The target is a kirola-like protein from Ipomoea.

Target sequence: MGLKGKLLRQIEISFHGDVFHEIYRDRPHHVPSMCPIVVGVEGQWGTVGSIIIWKFTHDGETKTASEVIESIDDEKKMMKFRVIGGDDVLEYYKSFIITYQVDTNSDGNFVSWSIEYEKLKEEIPEPLTYLELLLNITKDIDNHHAKLLNP

Starting minibinder: MKVKTRPAEDDDYNYLIIDIDLDEGEELEAKLENNGKETLVKTKDFKLIYRGEAILSIQYDDKGKYRVSIITKKEKQ

Computed backbone of the complex, before any changes:
């Protein structure tokens, strides 16, 4: 099998997608107060080309990821991040691109996460645990907002 | 083209694996419908749209071989 792949998972949230997009675009440094597994957020955000640094807990250890914001589409409520540094990811993957898109419609509010990757070696597993990390962060953000609306 | 479907699992996940081997000059276009939405699978520009509890995965090479997987996390105790 080849070294390139893409993972996709959609998850429902209880609040408007504009708010989810605003958090990642404008105030990601608020995420640690919503999500315990995110320890800190540093660097720059809000514009294409910004480098954002996430500090988080993964596999019982504190790790970092440095990501360049490659695109922002406010109409689609979409952002694309490329991992350019930090712990672990670039030891296993030649490329690692994370995208979210949020859709708010009459059926609800839905976040779609994807990871596009190229492995360094065939035996390296698909990055399922990194996708789960993104889903768990999303659930924590959603739980935070649900407490504000419906204690 | 040749298509093979098989189940698989590891300690954490269940997999439904669809291996696709295109002949020279063939292009893959498939529709997957879930919760009223379609997922269009193309040879080089895969767009997967899925509403559900499963992770959708595609792995591929430059030789027309594709693996589409539907992956669910085990709820084990």

Nothing here is measured in a lab: every structure and every outcome is a computed prediction.

## Positions 13, 53 and 55

We begin with valine in place of Tyr13, tryptophan in place of Glu53 and phenylalanine in place of Ile55. Engineered into the template, meaning our best design so far, these changes greatly loosen predicted binding. Tyr13 lies against target Leu128 and hydrogen-bonds to Glu132, whereas valine only grazes the leucine. Phe55 trades target Leu7 for Glu132 and Leu135, and Trp53 keeps a backbone hydrogen bond to target Arg9. Losing the ring at 13 may be the cost, though we can't separate the changes.

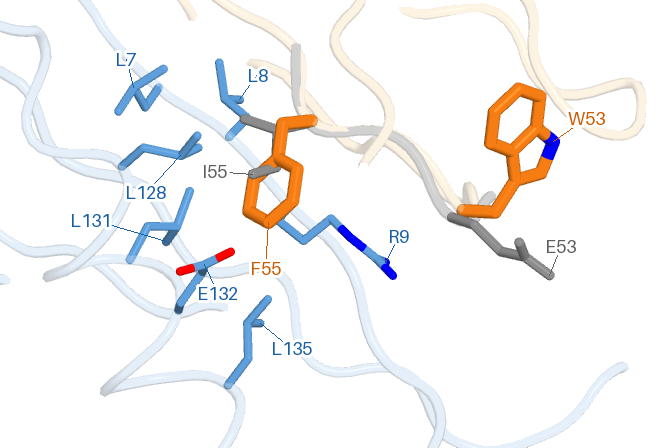
Phenylalanine in place of Ile55 and tryptophan in place of Glu53, old side chains gray and new orange, with target residues including Arg9 and Leu128 in blue. The close-ups each come from a single predicted structure, whose polar contacts are dashed; some don't hold up in repeat predictions, and the text doesn't count them.

## Positions 15, 46, 65 and 67

The binder now takes asparagine in place of Tyr15, tyrosine in place of Phe46, leucine in place of Lys65 and aspartate in place of Arg67. Its modelled grip is much weaker. In the template, Arg67 rests on target Met1, while the others only brush the target. The mutant can't be placed reliably, so we have no new contacts to explain the loss.

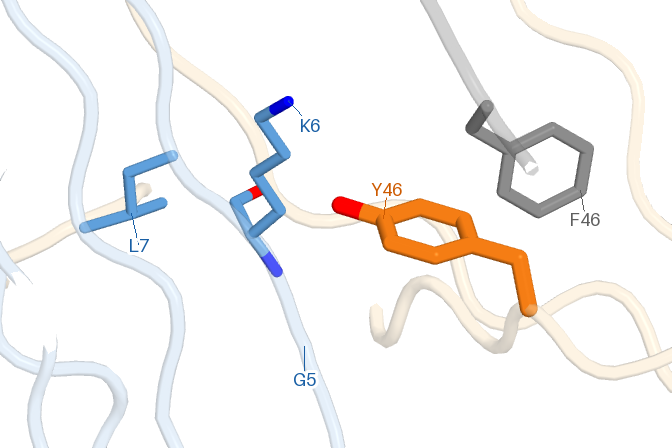
Tyrosine in place of Phe46, overlaid on the template's pose near target Lys6.

## Positions 13, 59 and 61

With glutamine in place of Tyr13, valine in place of Gln59 and methionine in place of Asp61, we expect far looser binding. Val59 and Met61 both settle on target Gly2, but position 59 gives up Met1 and Glu126, and Gln13 hardly reaches Leu128. The binder's Arg67 and Lys73 lose packing too, so the damage seems widely spread.

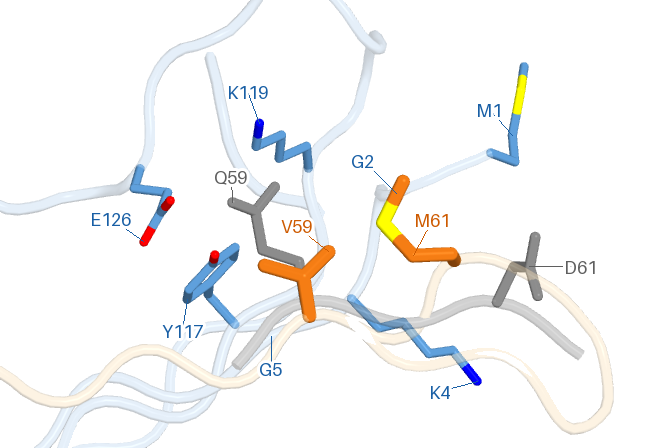
Valine in place of Gln59 and methionine in place of Asp61, with target Met1, Gly2 and Glu126.

## Positions 57, 58, 59 and 67

Next come isoleucine in place of Ser57, threonine in place of Ile58, phenylalanine in place of Gln59 and isoleucine in place of Arg67. This mutant is predicted to be a far worse binder, and it has no dependable pose. In the template, binder residues 56 to 60 pair backbone to backbone with the target strand spanning Lys4 to Leu8, while Ser57 and Gln59 meet target Glu126. Greasy replacements plausibly leave that carboxylate without a polar partner.

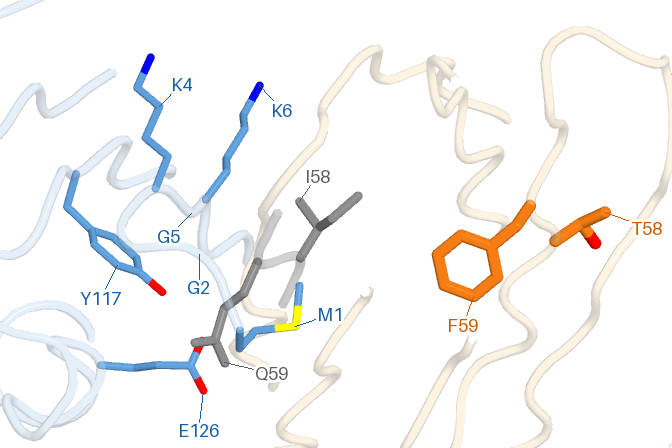
Phenylalanine in place of Gln59 and threonine in place of Ile58, overlaid on the template's pose by target Lys6 and Glu126.

## Positions 51, 57 and 67

Built into the template, asparagine in place of Arg51, valine in place of Ser57 and histidine in place of Arg67 sharply weaken computed binding. Again the pose is uncertain. Chemistry offers a guess: asparagine can't reproduce Arg51's salt bridge to target Asp107, and valine lacks the hydroxyl that Ser57 offers target Glu126.

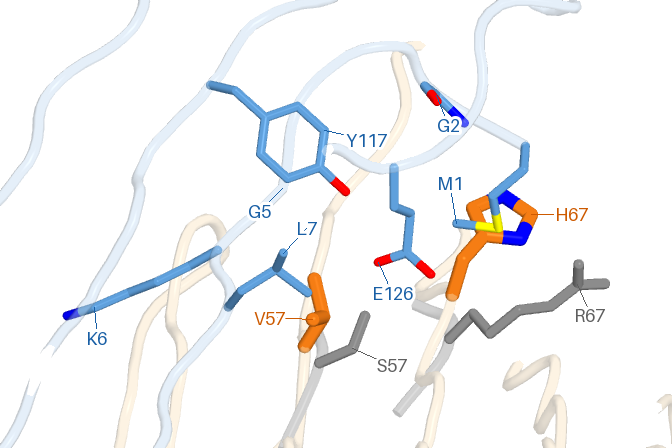
Valine in place of Ser57 and histidine in place of Arg67, set on the template's pose near target Met1 and Glu126.

## Positions 6 and 53

We alter the binder with tyrosine in place of Arg6 and proline in place of Glu53. Its predicted grip tightens, and this mutant becomes the template. Binder position 6 has no lasting contact before or after. Pro53 gives up the backbone hydrogen bond to target Arg9, while binder Leu56 gains packing against target Leu8. Proline restricts the backbone, so it may steady the loop leading into the pairing strand, although either change could be responsible.

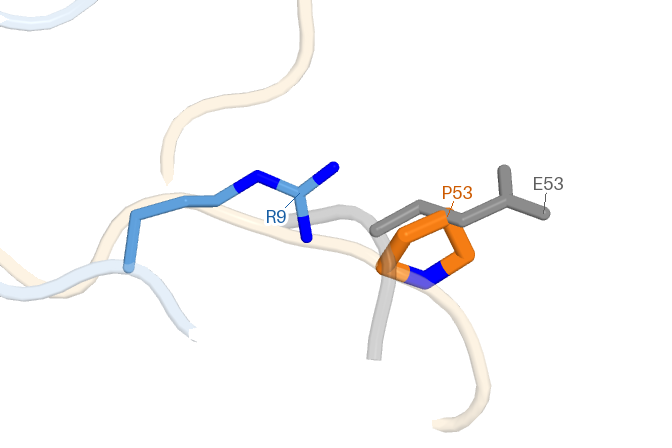
Proline in place of Glu53, beside target Arg9.

## Positions 34, 55, 61 and 73

Given aspartate in place of Asn34, arginine in place of Ile55, proline in place of Asp61 and arginine in place of Lys73, the binder is expected to hold far less tightly. No trustworthy pose emerges. The template's Ile55 nestles against target Leu128 and Leu131, so a charge in that oily patch is a reasonable suspect.

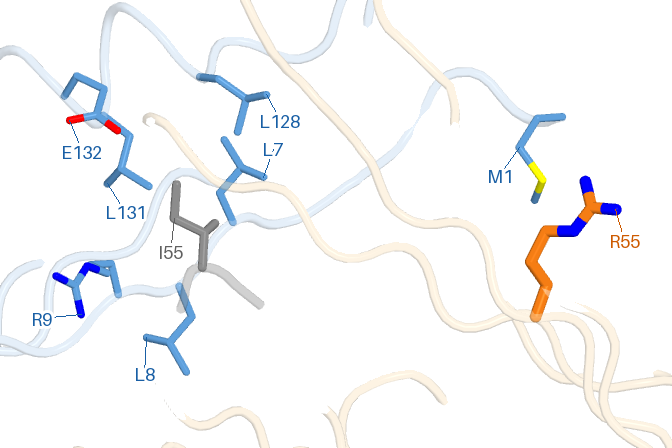
Arginine in place of Ile55, overlaid on the template's pose by target Leu128 and Leu131.

## Positions 13, 32, 35 and 56

Now consider phenylalanine in place of Tyr13, methionine in place of Leu32, histidine in place of Asn35 and lysine in place of Leu56. This mutant is modelled as a better binder, and we carry all four changes forward. Phe13 and Lys56 keep their predecessors' contacts. Met32, though, now presses on target Leu8 and Gln10, and His35 hydrogen-bonds to Asp107 and leans on Phe110, where the old residues scarcely touched anything. Binder Gly36 adds a backbone hydrogen bond to target Gln10. The wider footprint probably explains the gain.

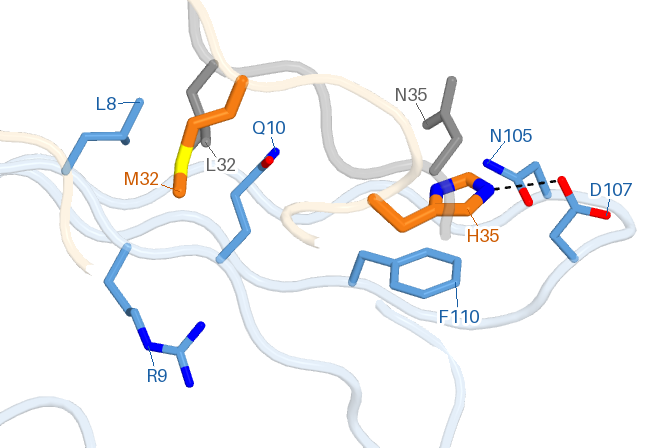
Histidine in place of Asn35 and methionine in place of Leu32, with target Leu8, Gln10, Asp107 and Phe110.

## Positions 11 and 13

Introduced together, lysine in place of Asp11 and tyrosine in place of Phe13 roughly preserve predicted binding, and we keep the existing template. Binder position 11 makes no steady contact either way. Both rings at 13 cover target Leu128, so tyrosine's hydrogen bond to Glu132 appears to offer little over phenylalanine's packing there.

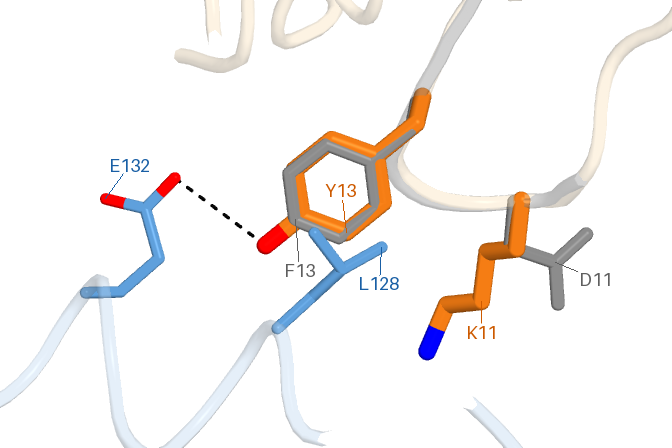
Tyrosine in place of Phe13 and lysine in place of Asp11, with target Leu128 and Glu132.

## Positions 32 and 59

The binder receives leucine in place of Met32 and lysine in place of Gln59. Its computed grip loosens. Gln59 hydrogen-bonds to target Lys119; lysine instead brings a like charge close to it, which probably repels. Leu32 keeps target Leu8 but exchanges Gln10 for Arg9, and binder Tyr60 loses its backbone pairing with target Lys4.

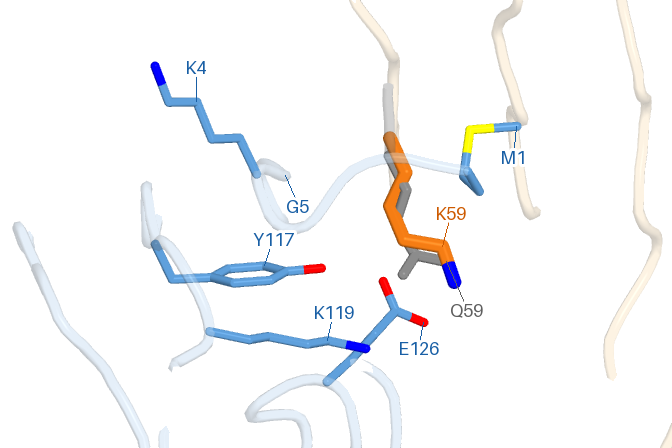
Lysine in place of Gln59, near target Met1, Lys119 and Glu126.

## Positions 54, 66 and 73

With glutamine in place of Ala54, threonine in place of Tyr66 and asparagine in place of Lys73, binding is predicted to be much weaker. Gln54 gains a hydrogen bond to the backbone of target Gln10, and position 66 stays marginal. But the salt bridge from Lys73 to target Glu132 disappears, as does Gln59's bond to target Lys119. Those losses may outweigh the new contact.

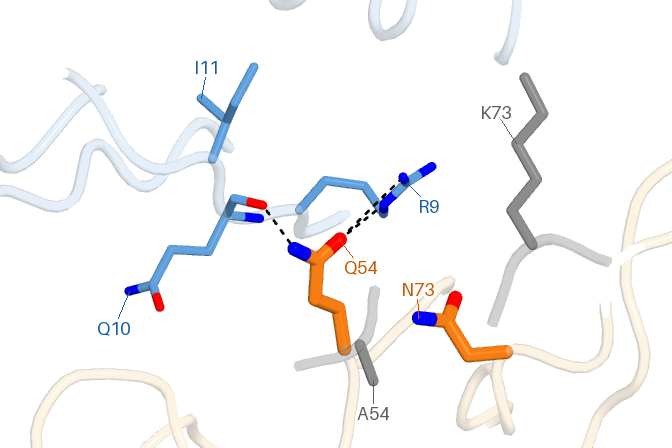
Glutamine in place of Ala54 and asparagine in place of Lys73, with the old binder overlaid on the new pose and target Arg9, Gln10 and Ile11 drawn.

## Positions 5, 35 and 56

Here we have valine in place of Thr5, asparagine in place of His35 and leucine in place of Lys56. The mutant is computed to be a better binder and becomes our template. Asn35 keeps target Asp107 and Phe110 and adds a hydrogen bond to Asn105, perhaps because its amide can both donate and accept. Notice that this same asparagine hardly touched the target at the start, so context seems to matter. Leu56 holds target Leu8 as lysine did, Val5 has no steady contact, and Met32 picks up target Arg9.

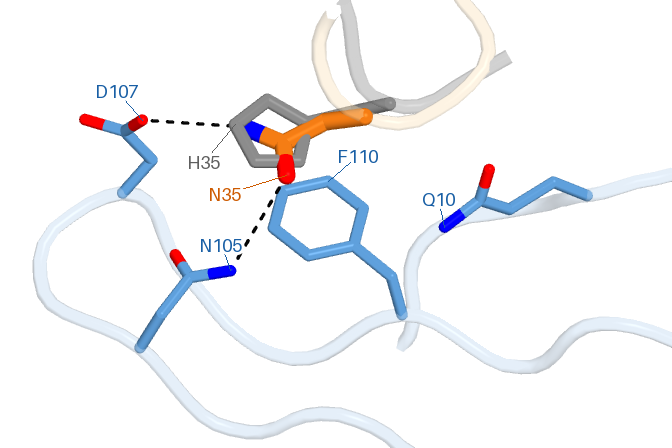
Asparagine in place of His35, among target Asn105, Asp107 and Phe110.

## Positions 13 and 53

Put into this template, tyrosine in place of Phe13 and glutamate in place of Pro53 greatly loosen modelled binding. Hydrogen bonds to target Glu132 and Arg9 return, but binder Tyr15, Met32 and Asn35 lose their respective contacts with target Leu128, Arg9 and Asn105. Since tyrosine at 13 looked harmless earlier, suspicion falls on losing the proline, which may help position the surrounding interface.

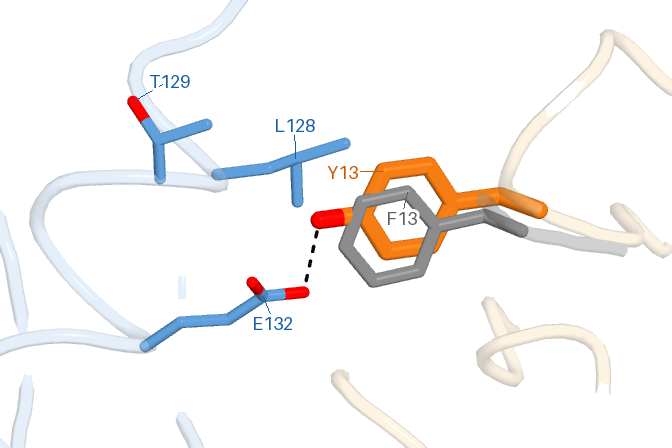
Tyrosine in place of Phe13, beside target Leu128, Thr129 and Glu132.

## Positions 36, 58 and 60

We give the binder histidine in place of Gly36, tryptophan in place of Ile58 and aspartate in place of Tyr60. Its predicted hold weakens. His36 swaps a backbone hydrogen bond to target Gln10 for packing on Gln10 and Phe110, and Trp58 simply keeps the pairing with target Lys6. Asp60 loses tyrosine's backbone bond to target Lys4 and its cover over Lys4 and Gly5, suggesting that the paired strands fray.

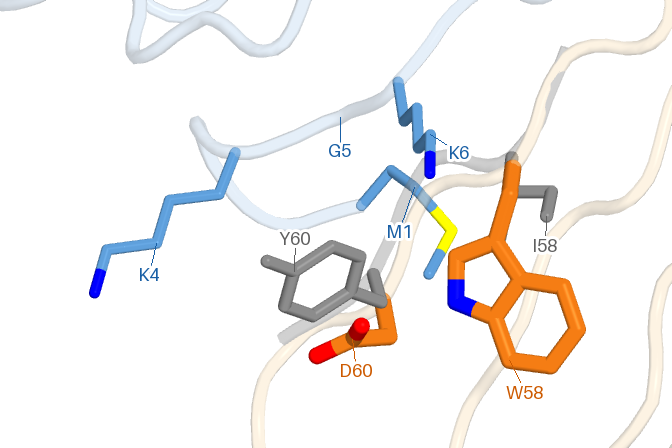
Aspartate in place of Tyr60 and tryptophan in place of Ile58, along target Lys4, Gly5 and Lys6.

## Positions 66, 71 and 73

After we put valine in place of Tyr66, tryptophan in place of Ile71 and alanine in place of Lys73, the binder is expected to bind less tightly. Trp71 reaches beyond target Leu128 to Leu7 and Glu126, but binder Tyr15 and Ile55 come off Leu128, possibly crowded out. Val66 remains peripheral. Once more, removing Lys73 costs the salt bridge to target Glu132, and Gln59's bond to target Lys119 also goes.

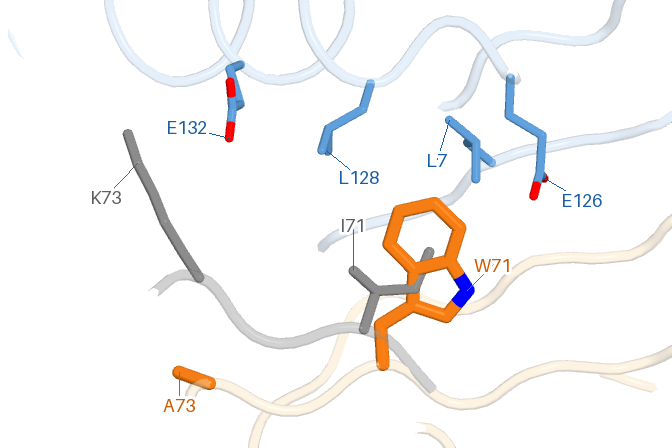
Tryptophan in place of Ile71 and alanine in place of Lys73, with target Leu7, Glu126, Leu128 and Glu132.

## Positions 15, 54, 59 and 71

Take tryptophan in place of Tyr15, aspartate in place of Ala54, histidine in place of Gln59 and alanine in place of Ile71. This mutant is predicted to be a far poorer binder. Binder positions 13, 15 and 71 all let go of target Leu128, and uncovering that leucine is likely expensive. His59 turns from target Lys119 and Glu126 toward Gly2, while Asp54 stays at the fringe.

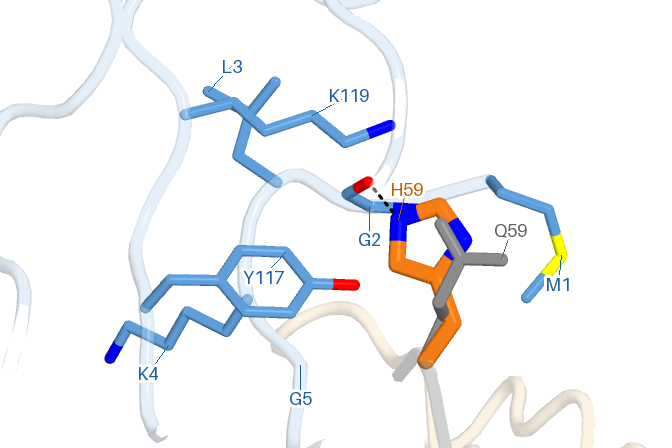
Histidine in place of Gln59, near target Met1, Gly2 and Lys119.

## Positions 35, 56 and 58

Engineered into the template, methionine in place of Asn35, methionine in place of Leu56 and glutamate in place of Ile58 severely weaken predicted binding. Backbone pairing survives at 56 and 58, although binder Tyr60 slips off target Gly5. Met35 loses the hydrogen bonds to target Asn105 and Asp107 and the contact with Phe110, which suggests that this site needs a polar partner.

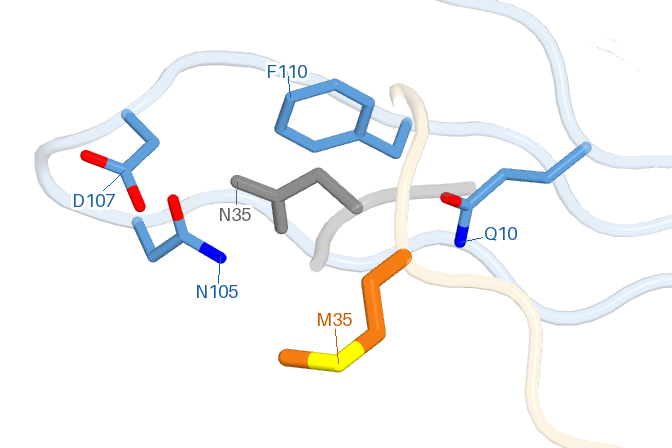
Methionine in place of Asn35, with target Gln10, Asn105, Asp107 and Phe110.

## What this target wants

Our best design is the template from the mutant at positions 5, 35 and 56, predicted to bind far better than the start. Its net changes are valine in place of Thr5, tyrosine in place of Arg6, phenylalanine in place of Tyr13, methionine in place of Leu32 and proline in place of Glu53.

Final sequence: MKVKVYPAEDDDFNYLIIDIDLDEGEELEAKMENNGKETLVKTKDFKLIYRGPAILSIQYDDKGKYRVSIITKKEKQ

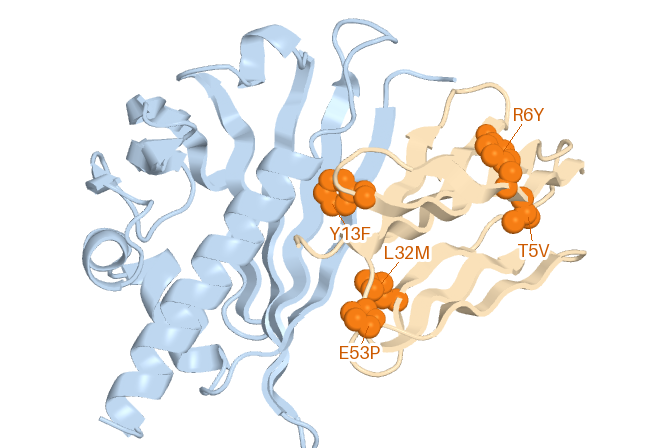
The whole final complex, target pale blue and binder pale orange, with side chains that differ from the start as orange spheres.

The predictions favor a binder strand whose positions 56, 58 and 60 pair with the backbone of target Leu8, Lys6 and Lys4, with tyrosine at 60 and, apparently, proline at 53 in the preceding loop. They favor a hydrophobic cover for target Leu128, made of rings at binder positions 13 and 15 and isoleucines at 55 and 71. Methionine at 32 adds packing against target Leu8 and Arg9.

Around that core, they favor matched polar partners: binder Ser57 for target Glu126, Gln59 for Lys119, Lys73 for Glu132, and Asn35 for Asn105 and Asp107.

Because the changes come in groups, each warning is an inference. Still, the predictions argue against charge at binder positions 55, 59 or 60, greasy side chains at 35, 57 or 59, a much larger or smaller residue at 71, and giving up the ring at 13, Pro53, Arg67 or Lys73.